Side-chain replacements in a minibinder against a pyridoxamine 5'-phosphate oxidase domain protein

A proline at the start of a short helix, flanked by loops of mixed nonpolar and polar residues, marks the site considered here. The target is a pyridoxamine 5'-phosphate oxidase N-terminal domain-containing protein from Gammaproteobacteria. All structures and binding effects are computed, so they are plausible estimates rather than measurements.

Target sequence: MLTDDVLTSIEESVLCWLATVDVHGTPNVSPKEMFVAYGKGNQKTHILIANIASPNSVANIRANPAVCLSFVHVFKQKGFKLHGTARILNKDDASFAQKHQALYALTGDDFPFQRIIEIEVLKVNPILSPRYRLFPNTTEEEQIKSALDTYCVKNK

Starting binder, 82 residues: GEVLDVPLNVTLKPSDSNESLAAAAAIAIARALEGVGLSRDEQKRQALAILEREFGGQPWYRLAKQAVRDFYDGDNFLLPGR

Modelled complex:
């Protein structure tokens, strides 16, 4: 389900944005910082998010499990939008300990959590700078150099 | 009204910045309220009341009050030190 390009993009992203909806259909988009791809063996089909303090996301997911998760590598100008369904896991779920351990590699002891947002990914769409589509030979290296210049930063 | 008496599981290090102390307090309160069965609006009211009771005298109280609002008004909060 999740391709290597998606997995690499997840690993390189500091932040993702989770879209949820409340009981009235009102959307919310909130940042999530601790997320990993998850699945059996090398087949990743889910996203796990450590729910450190996200009461709106939890309430919305319990009312409506439809979610959208997005992440973008700002310097490459590439990313993905993942549509899926979410549920909230806690220690009473049989799989919680294993999924908690998968997130612990990111969170360590500094960011303890008691709940996991688990997203089953149903659809994946790329997010691309139009330059990649208009000029098919555009490389990520070219886009990174352009972004570094735009933001006045250096890659060490 | 009635302010719930929930245990807060938090360690506040005096050497931390005001932003970190405010975030830690707000997070501890939000965690304590997630298991209580309250609606989001009731959790927000309780969180603000608990914050005032437990930390109202702190120099970072206004920062923590804003952090609580940011949590309950849309999860508008980034983790400190990330």
């Amino acid at each position: 389900m999740l391709t290597d390009d998606v997995l690499t993009s997840i690993e390189e992203s500091v932040l993702c944005w989770l879209a949820t909806v409340d009981v009235h259909g009102t959307p919310n988009v909130s940042p999530k910082e601790m997320f990993v791809a998850y699945g059996k063996g090398n087949q990743k089909t889910h996203i796990l998010i450590a729910n450190i303090a996200s009461p709106n996301s939890v309430a919305n997911i319990r009312a409506n499990p439809a979610v959208c998760l997005s992440f973008v590598h700002v310097f490459k100008q590439k990313g993905f939008k993942l549509h899926g369904t979410a549920r909230i896991l806690n220690k009473d779920d049989a799989s919680f300990a294993q999924k908690h351990q998968a997130l612990y590699a990111l969170t360590g002891d500094d960011f303890p959590f008691q709940r996991i947002i688990e997203i089953e990914v149903l659809k994946v769409n790329p997010i691309l700078s139009p330059r990649y589509r208009l000029f098919p030979n555009t490389t990520e290296e070219e886009q990174i150099k352009s972004a570094l210049d735009t933001y006045c930063v250096k890659n060490k | 009204g009635e302010v719930l008496d929930v245990p807060l599981n938090v360690t506040l290090k005096p050497s931390d910045s005001n932003e970190s102390l405010a975030a830690a307090a707000a997070i501890a309160i939000a965690r304590a309220l997630e298991g209580v069965g309250l609606s989001r609006d009731e959790q927000k009211r309780q969180a603000l009341a608990i914050l005032e009771r437990e930390f109202g005298g702190q120099p970072w109280y206004r920062l923590a009050k804003q952090a609580v609002r940011d949590f309950y008004d849309g999860d508008n909060f980034l983790l400190p030190g990330r």

Each round makes replacements in the template, the best binder so far, and is compared with it.

Round 1 combines D75E and R82P, lengthening an acidic loop residue and placing proline at the binder's end. The starting design has no reliable placement on the target, so its residues have no assignable contacts. The pair is predicted to diminish binding. The variant's placement is also uncertain, leaving the loss unexplained.

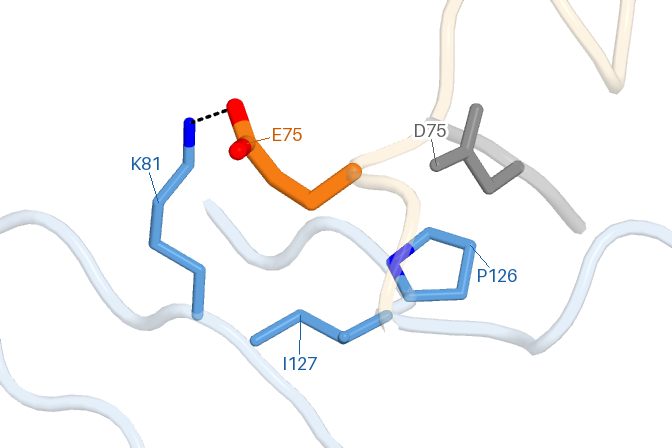
D75E near target Lys81, Pro126 and Ile127, with the old binder laid onto the new pose, the old side chain gray, the new one orange and target residues blue. Here and below, any dashes link polar atoms that lie close in one sampled model; only those that persist from model to model count as bonds in the text.

Round 2 reverses a charge in the second helix with D41K and makes a third-helix leucine polar with L63Q. Computed binding goes down. No dependable complex emerges, and the two effects cannot be separated.

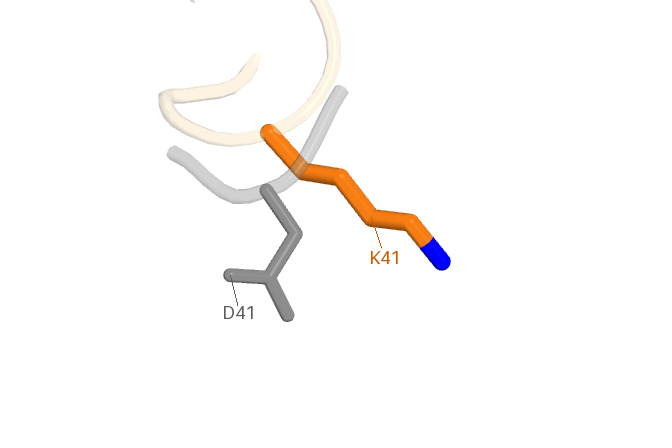
D41K, with no target residue close enough to be drawn.

In round 3, R31I exchanges a long, positive side chain in the first helix for a branched hydrocarbon. The variant underperforms in silico, with no trustworthy contacts to show why.

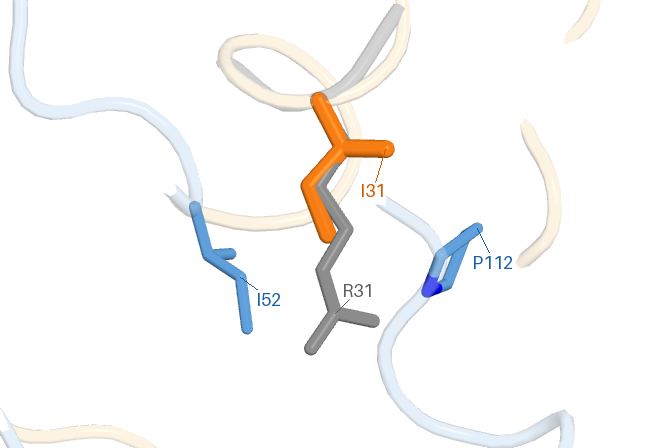
R31I beside target Ile52 and Pro112, with the old binder overlaid on the new pose.

Round 4 removes a third-helix ring with Y72A and gives a loop glycine a long side chain with G74K. Together they are predicted to be damaging. Lost aromatic surface or backbone freedom could be responsible, but the binding geometry remains unresolved.

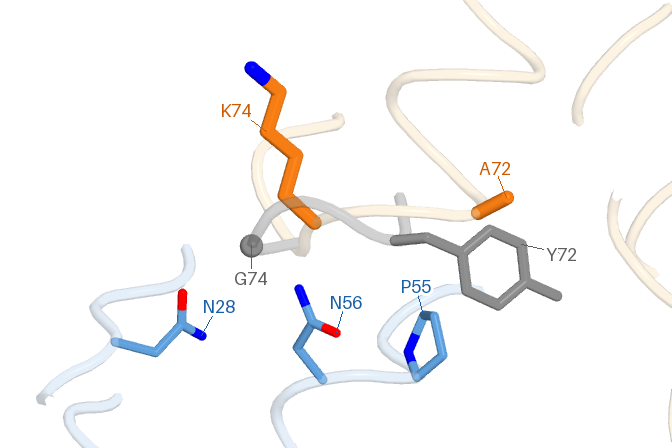
Y72A and G74K with target Asn28, Pro55 and Asn56.

Round 5 tests F71H, which puts a smaller, more polar ring in the third helix. It comes out behind in the prediction, again without an interface firm enough to interpret.

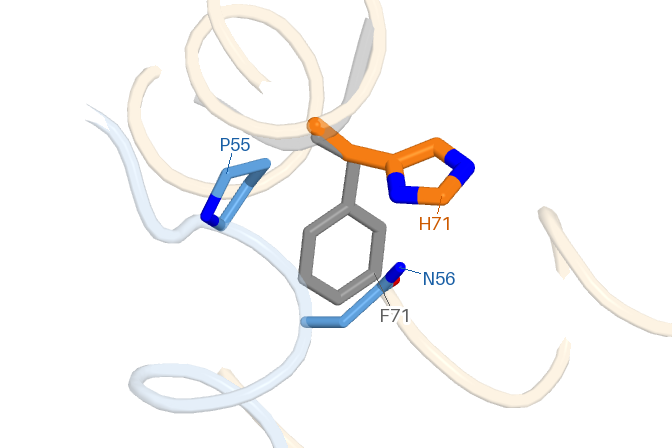
F71H near target Pro55 and Asn56, with the old binder superposed on the new pose.

Round 6 removes a positive charge from the second helix with R40V and adds one to the last loop with L79K. Computed binding falls, and neither replacement can be singled out.

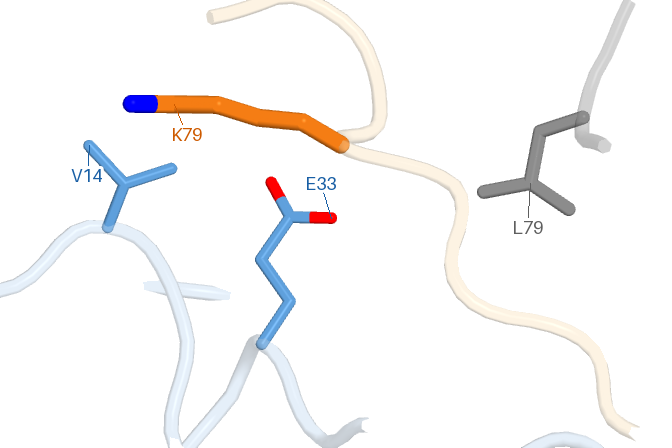
L79K near target Val14 and Glu33, with the old binder overlaid on the new pose.

In round 7, Y72N trades the third-helix tyrosine for a short amide. This is predicted to diminish binding. Both variants lacking this ring fall behind, which suggests it is useful, although neither docks convincingly.

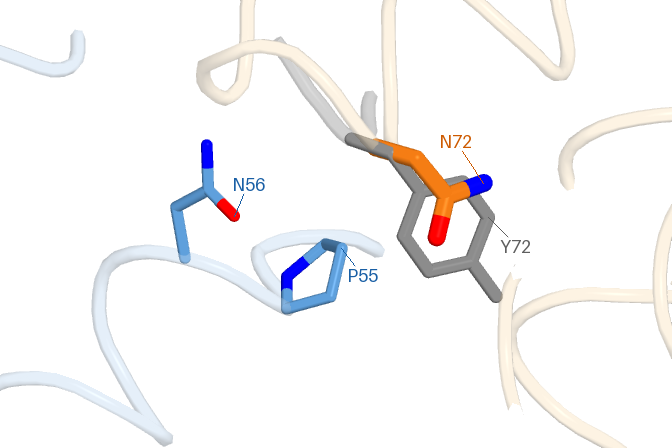
Y72N with target Pro55 and Asn56.

Round 8 introduces A30Y, putting a large aromatic side chain in place of a first-helix methyl group that has no assignable contacts. The replacement is predicted to boost binding greatly, and the variant becomes the template. The binder now has a defined position, with Tyr30 lying against target Ile52, Ala53 and Pro55 and hydrogen bonding to Asn51. Tyrosine probably anchors the helix by covering a nonpolar patch that alanine cannot span, while also meeting a polar partner.

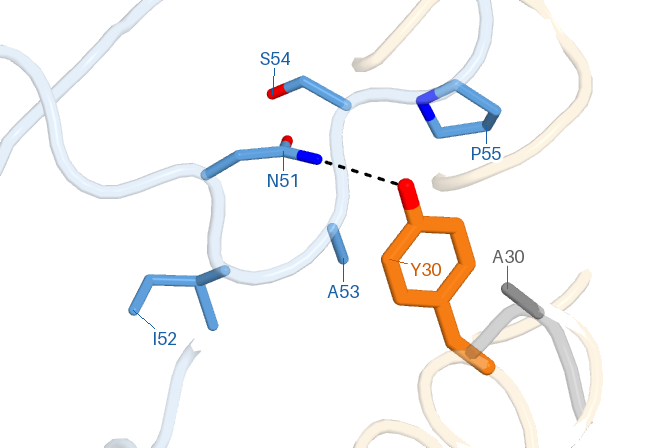
A30Y with the target stretch from Asn51 to Pro55.

Round 9 pairs K13H with F71W. In the template, Lys13 only grazes target Asp110, while Phe71 rests on target Ala53 and Pro55 and makes a backbone hydrogen bond to Asn56. Computed binding goes down sharply, and the binder no longer has a reliable placement. Tryptophan may be too bulky for a patch shared with binder Tyr30, though the histidine could also contribute.

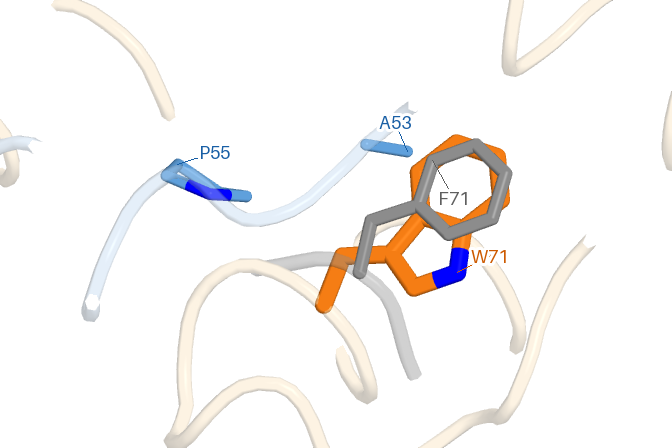
F71W with target Ala53 and Pro55.

Round 10 makes S20M and G35D. Binder Ser20, in the first helix, has no consistent partner, and Gly35, in the following loop, just brushes target Arg115. The pair comes out ahead in the prediction and is carried forward. Met20 lies against target Asp110 and Phe111, and Asp35 forms a salt bridge with target Arg115, which binder Glu34 gives up. Elsewhere, binder Pro80 meets target Phe111, and binder Arg82 pairs with target Glu33. Added nonpolar contact and rearranged charge pairing may both help, in unknown proportions.

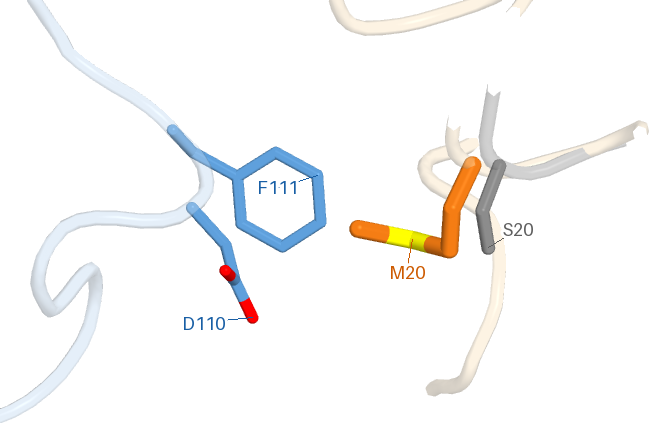
S20M with target Asp110 and Phe111.

In round 11, R40L replaces a second-helix arginine that contacts target Pro55, Asn56 and Ala59 and hydrogen bonds to Asn56. The variant outperforms the template in silico and takes its place. Leu40 keeps the same neighbors without the hydrogen bond, and binder Tyr30 now also presses against target Asn51. A compact hydrocarbon probably suits the proline and alanine better than a charged group does. The valine of round 6 is no fair comparison, since it comes with L79K and without Tyr30.

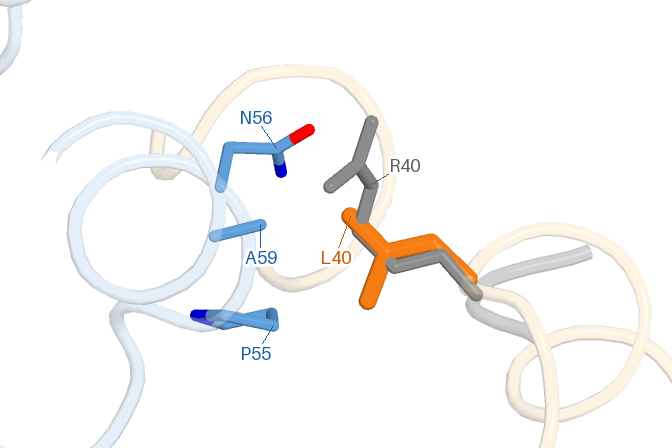
R40L with target Pro55, Asn56 and Ala59.

Round 12 applies F71I to the phenylalanine that covers target Ala53 and Pro55. The replacement is predicted to be tolerated, with binding about level, and the template keeps Phe71. Isoleucine touches both residues, though the backbone hydrogen bond to target Asn56 disappears, as does the packing of binder Ile27 on target Pro112 and binder Tyr30 on target Asn51. Taken with the histidine and tryptophan variants, this suggests that moderate size and nonpolar character matter more here than a ring.

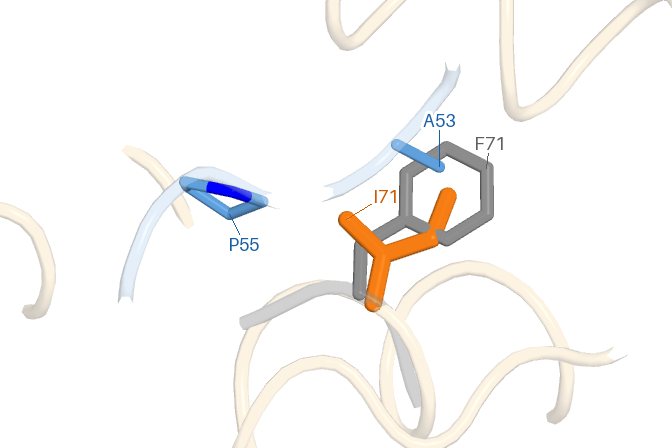
F71I with target Ala53 and Pro55.

Round 13 combines M20R and Y30Q, altering the methionine on target Asp110 and Phe111 and the tyrosine on target Asn51, Ile52, Ala53 and Pro55. The variant comes out far behind in the prediction. Arg20 finds no lasting partner, and Gln30 only skims the nonpolar patch and makes no hydrogen bond to Asn51. New contacts elsewhere, including a salt bridge from binder Glu34 to target Arg115, do not compensate. The result fits an anchoring role for Tyr30, although losing Met20 may add to the cost.

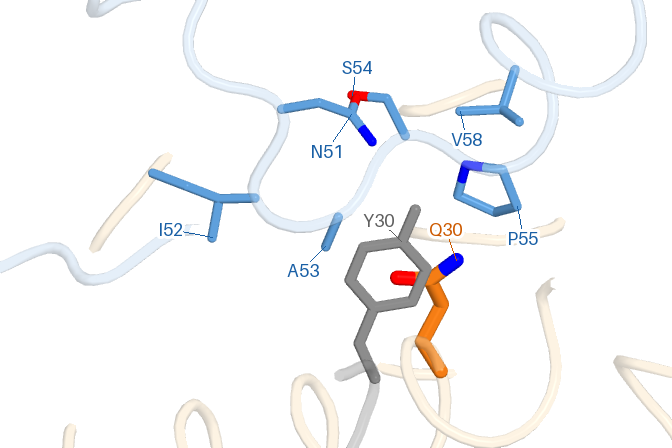
Y30Q with target Asn51 through Pro55, and Val58.

Round 14 makes R31H and L78Q. Binder Arg31 lies along target Pro112 and Gln114, with a backbone hydrogen bond to the latter, while Leu78 in the last loop sits on target Pro31. The pair is predicted to be severely damaging. His31 preserves the arginine's contacts and adds a hydrogen bond to the backbone of target Ile52, whereas Gln78 makes only glancing contact with target Leu15, Pro31 and Glu33. Binder Ile27, Tyr30 and Glu34 also lose some packing. Removing the leucine is a plausible cause, but it is not tested alone.

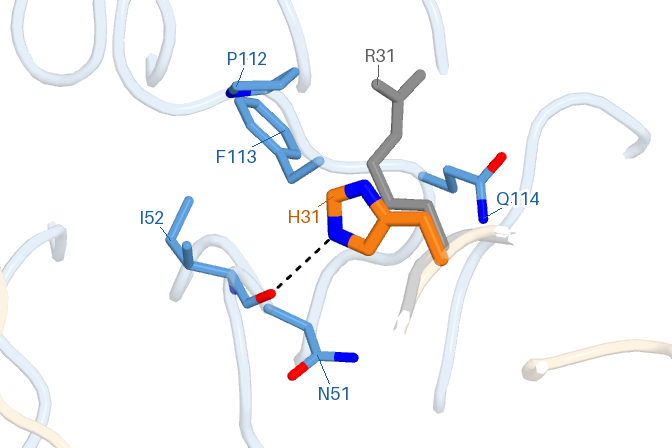
R31H with target Asn51, Ile52, Pro112, Phe113 and Gln114.

In round 15, R31E reverses the charge of the same arginine beside target Pro112 and Gln114. Computed binding goes down. Glu31 stays on Gln114 but leaves Pro112, and binder Glu34 trades its hydrogen bond to Gln114 for a salt bridge with target Arg115. Another carboxylate close to binder Glu34 and Asp35 may unsettle this polar network.

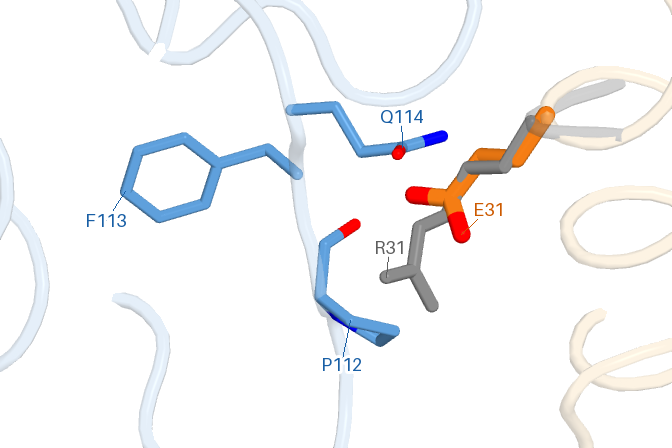
R31E with target Pro112, Phe113 and Gln114.

Round 16 tests R31Q, substituting a neutral amide for the arginine on target Pro112 and Gln114. Predicted binding is essentially unchanged, and Arg31 stays in the template. Gln31 keeps the backbone hydrogen bond to Gln114 and bonds to the target backbone at Ile52 and Pro112, perhaps offsetting reduced packing. A positive charge thus seems dispensable, while hydrogen bond donation, which glutamate and isoleucine side chains cannot offer, may help. Binder Ile27, Tyr30 and Glu34 lose the same packing as in round 14, so those losses alone are unlikely to explain that steep drop.

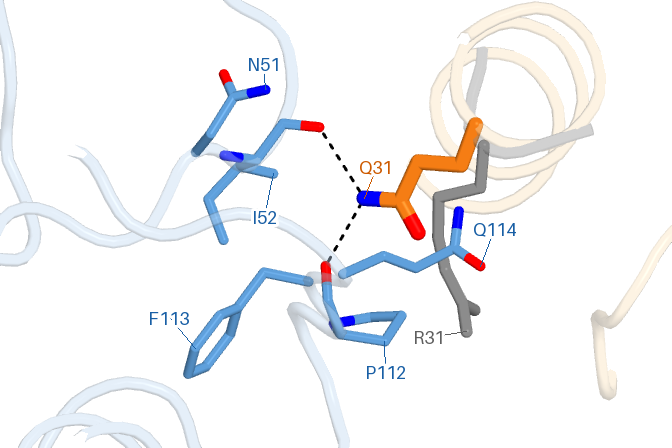
R31Q with target Asn51, Ile52, Pro112, Phe113 and Gln114.

Round 17 applies G74D to a loop glycine whose backbone hydrogen bonds to target Asn28. The variant underperforms in silico and is not retained. Asp74 loses that bond and sits only loosely by target Asn28, Ser30 and Asn56, while binder Asp75 loses its salt bridge with target Lys32. Glycine probably allows a close approach or a backbone shape that a side chain hinders, consistent with the earlier variant containing G74K.

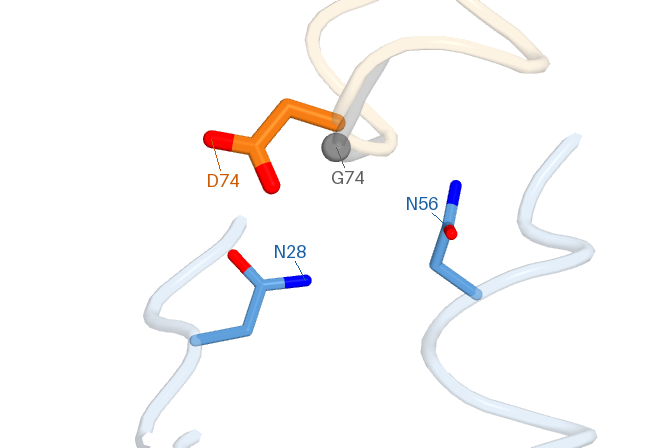
G74D with target Asn28 and Asn56.

The best design overall is the round 11 variant, carrying S20M, A30Y, G35D and R40L. It comes out far ahead of the start in the prediction and has a confidently modelled interface.

Final binder: GEVLDVPLNVTLKPSDSNEMLAAAAAIAIYRALEDVGLSLDEQKRQALAILEREFGGQPWYRLAKQAVRDFYDGDNFLLPGR

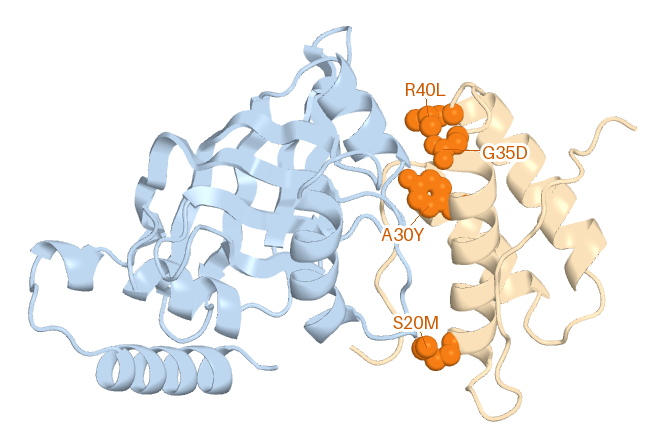
The final complex, with the target pale blue, the binder pale orange and side chains that differ from the start as orange spheres.

The predictions favor a binder that surrounds target Pro55 and its neighbors with nonpolar side chains. Tyrosine at binder position 30 has the strongest support, combining a broad ring with a hydrogen bond to target Asn51. Leucine suits position 40, phenylalanine or isoleucine suits 71, and Tyr72 completes the cluster. On the target loop from Asp110 to Arg115, the favored arrangement has binder Met20 against Phe111 and binder Asp35 opposite Arg115, a pair introduced together, with arginine or glutamine at 31. The binder's last loop extends the modelled interface through Gly74, an Asp75 paired with target Lys32, and the nonpolar Leu78 and Leu79.

The predictions disfavor alanine at binder position 30, glutamate or isoleucine at 31, histidine at 71, asparagine at 72 and aspartate at 74. Glutamine at 30, tryptophan at 71 and polar residues at 78 or 79 also look best avoided, although that evidence comes only from paired replacements.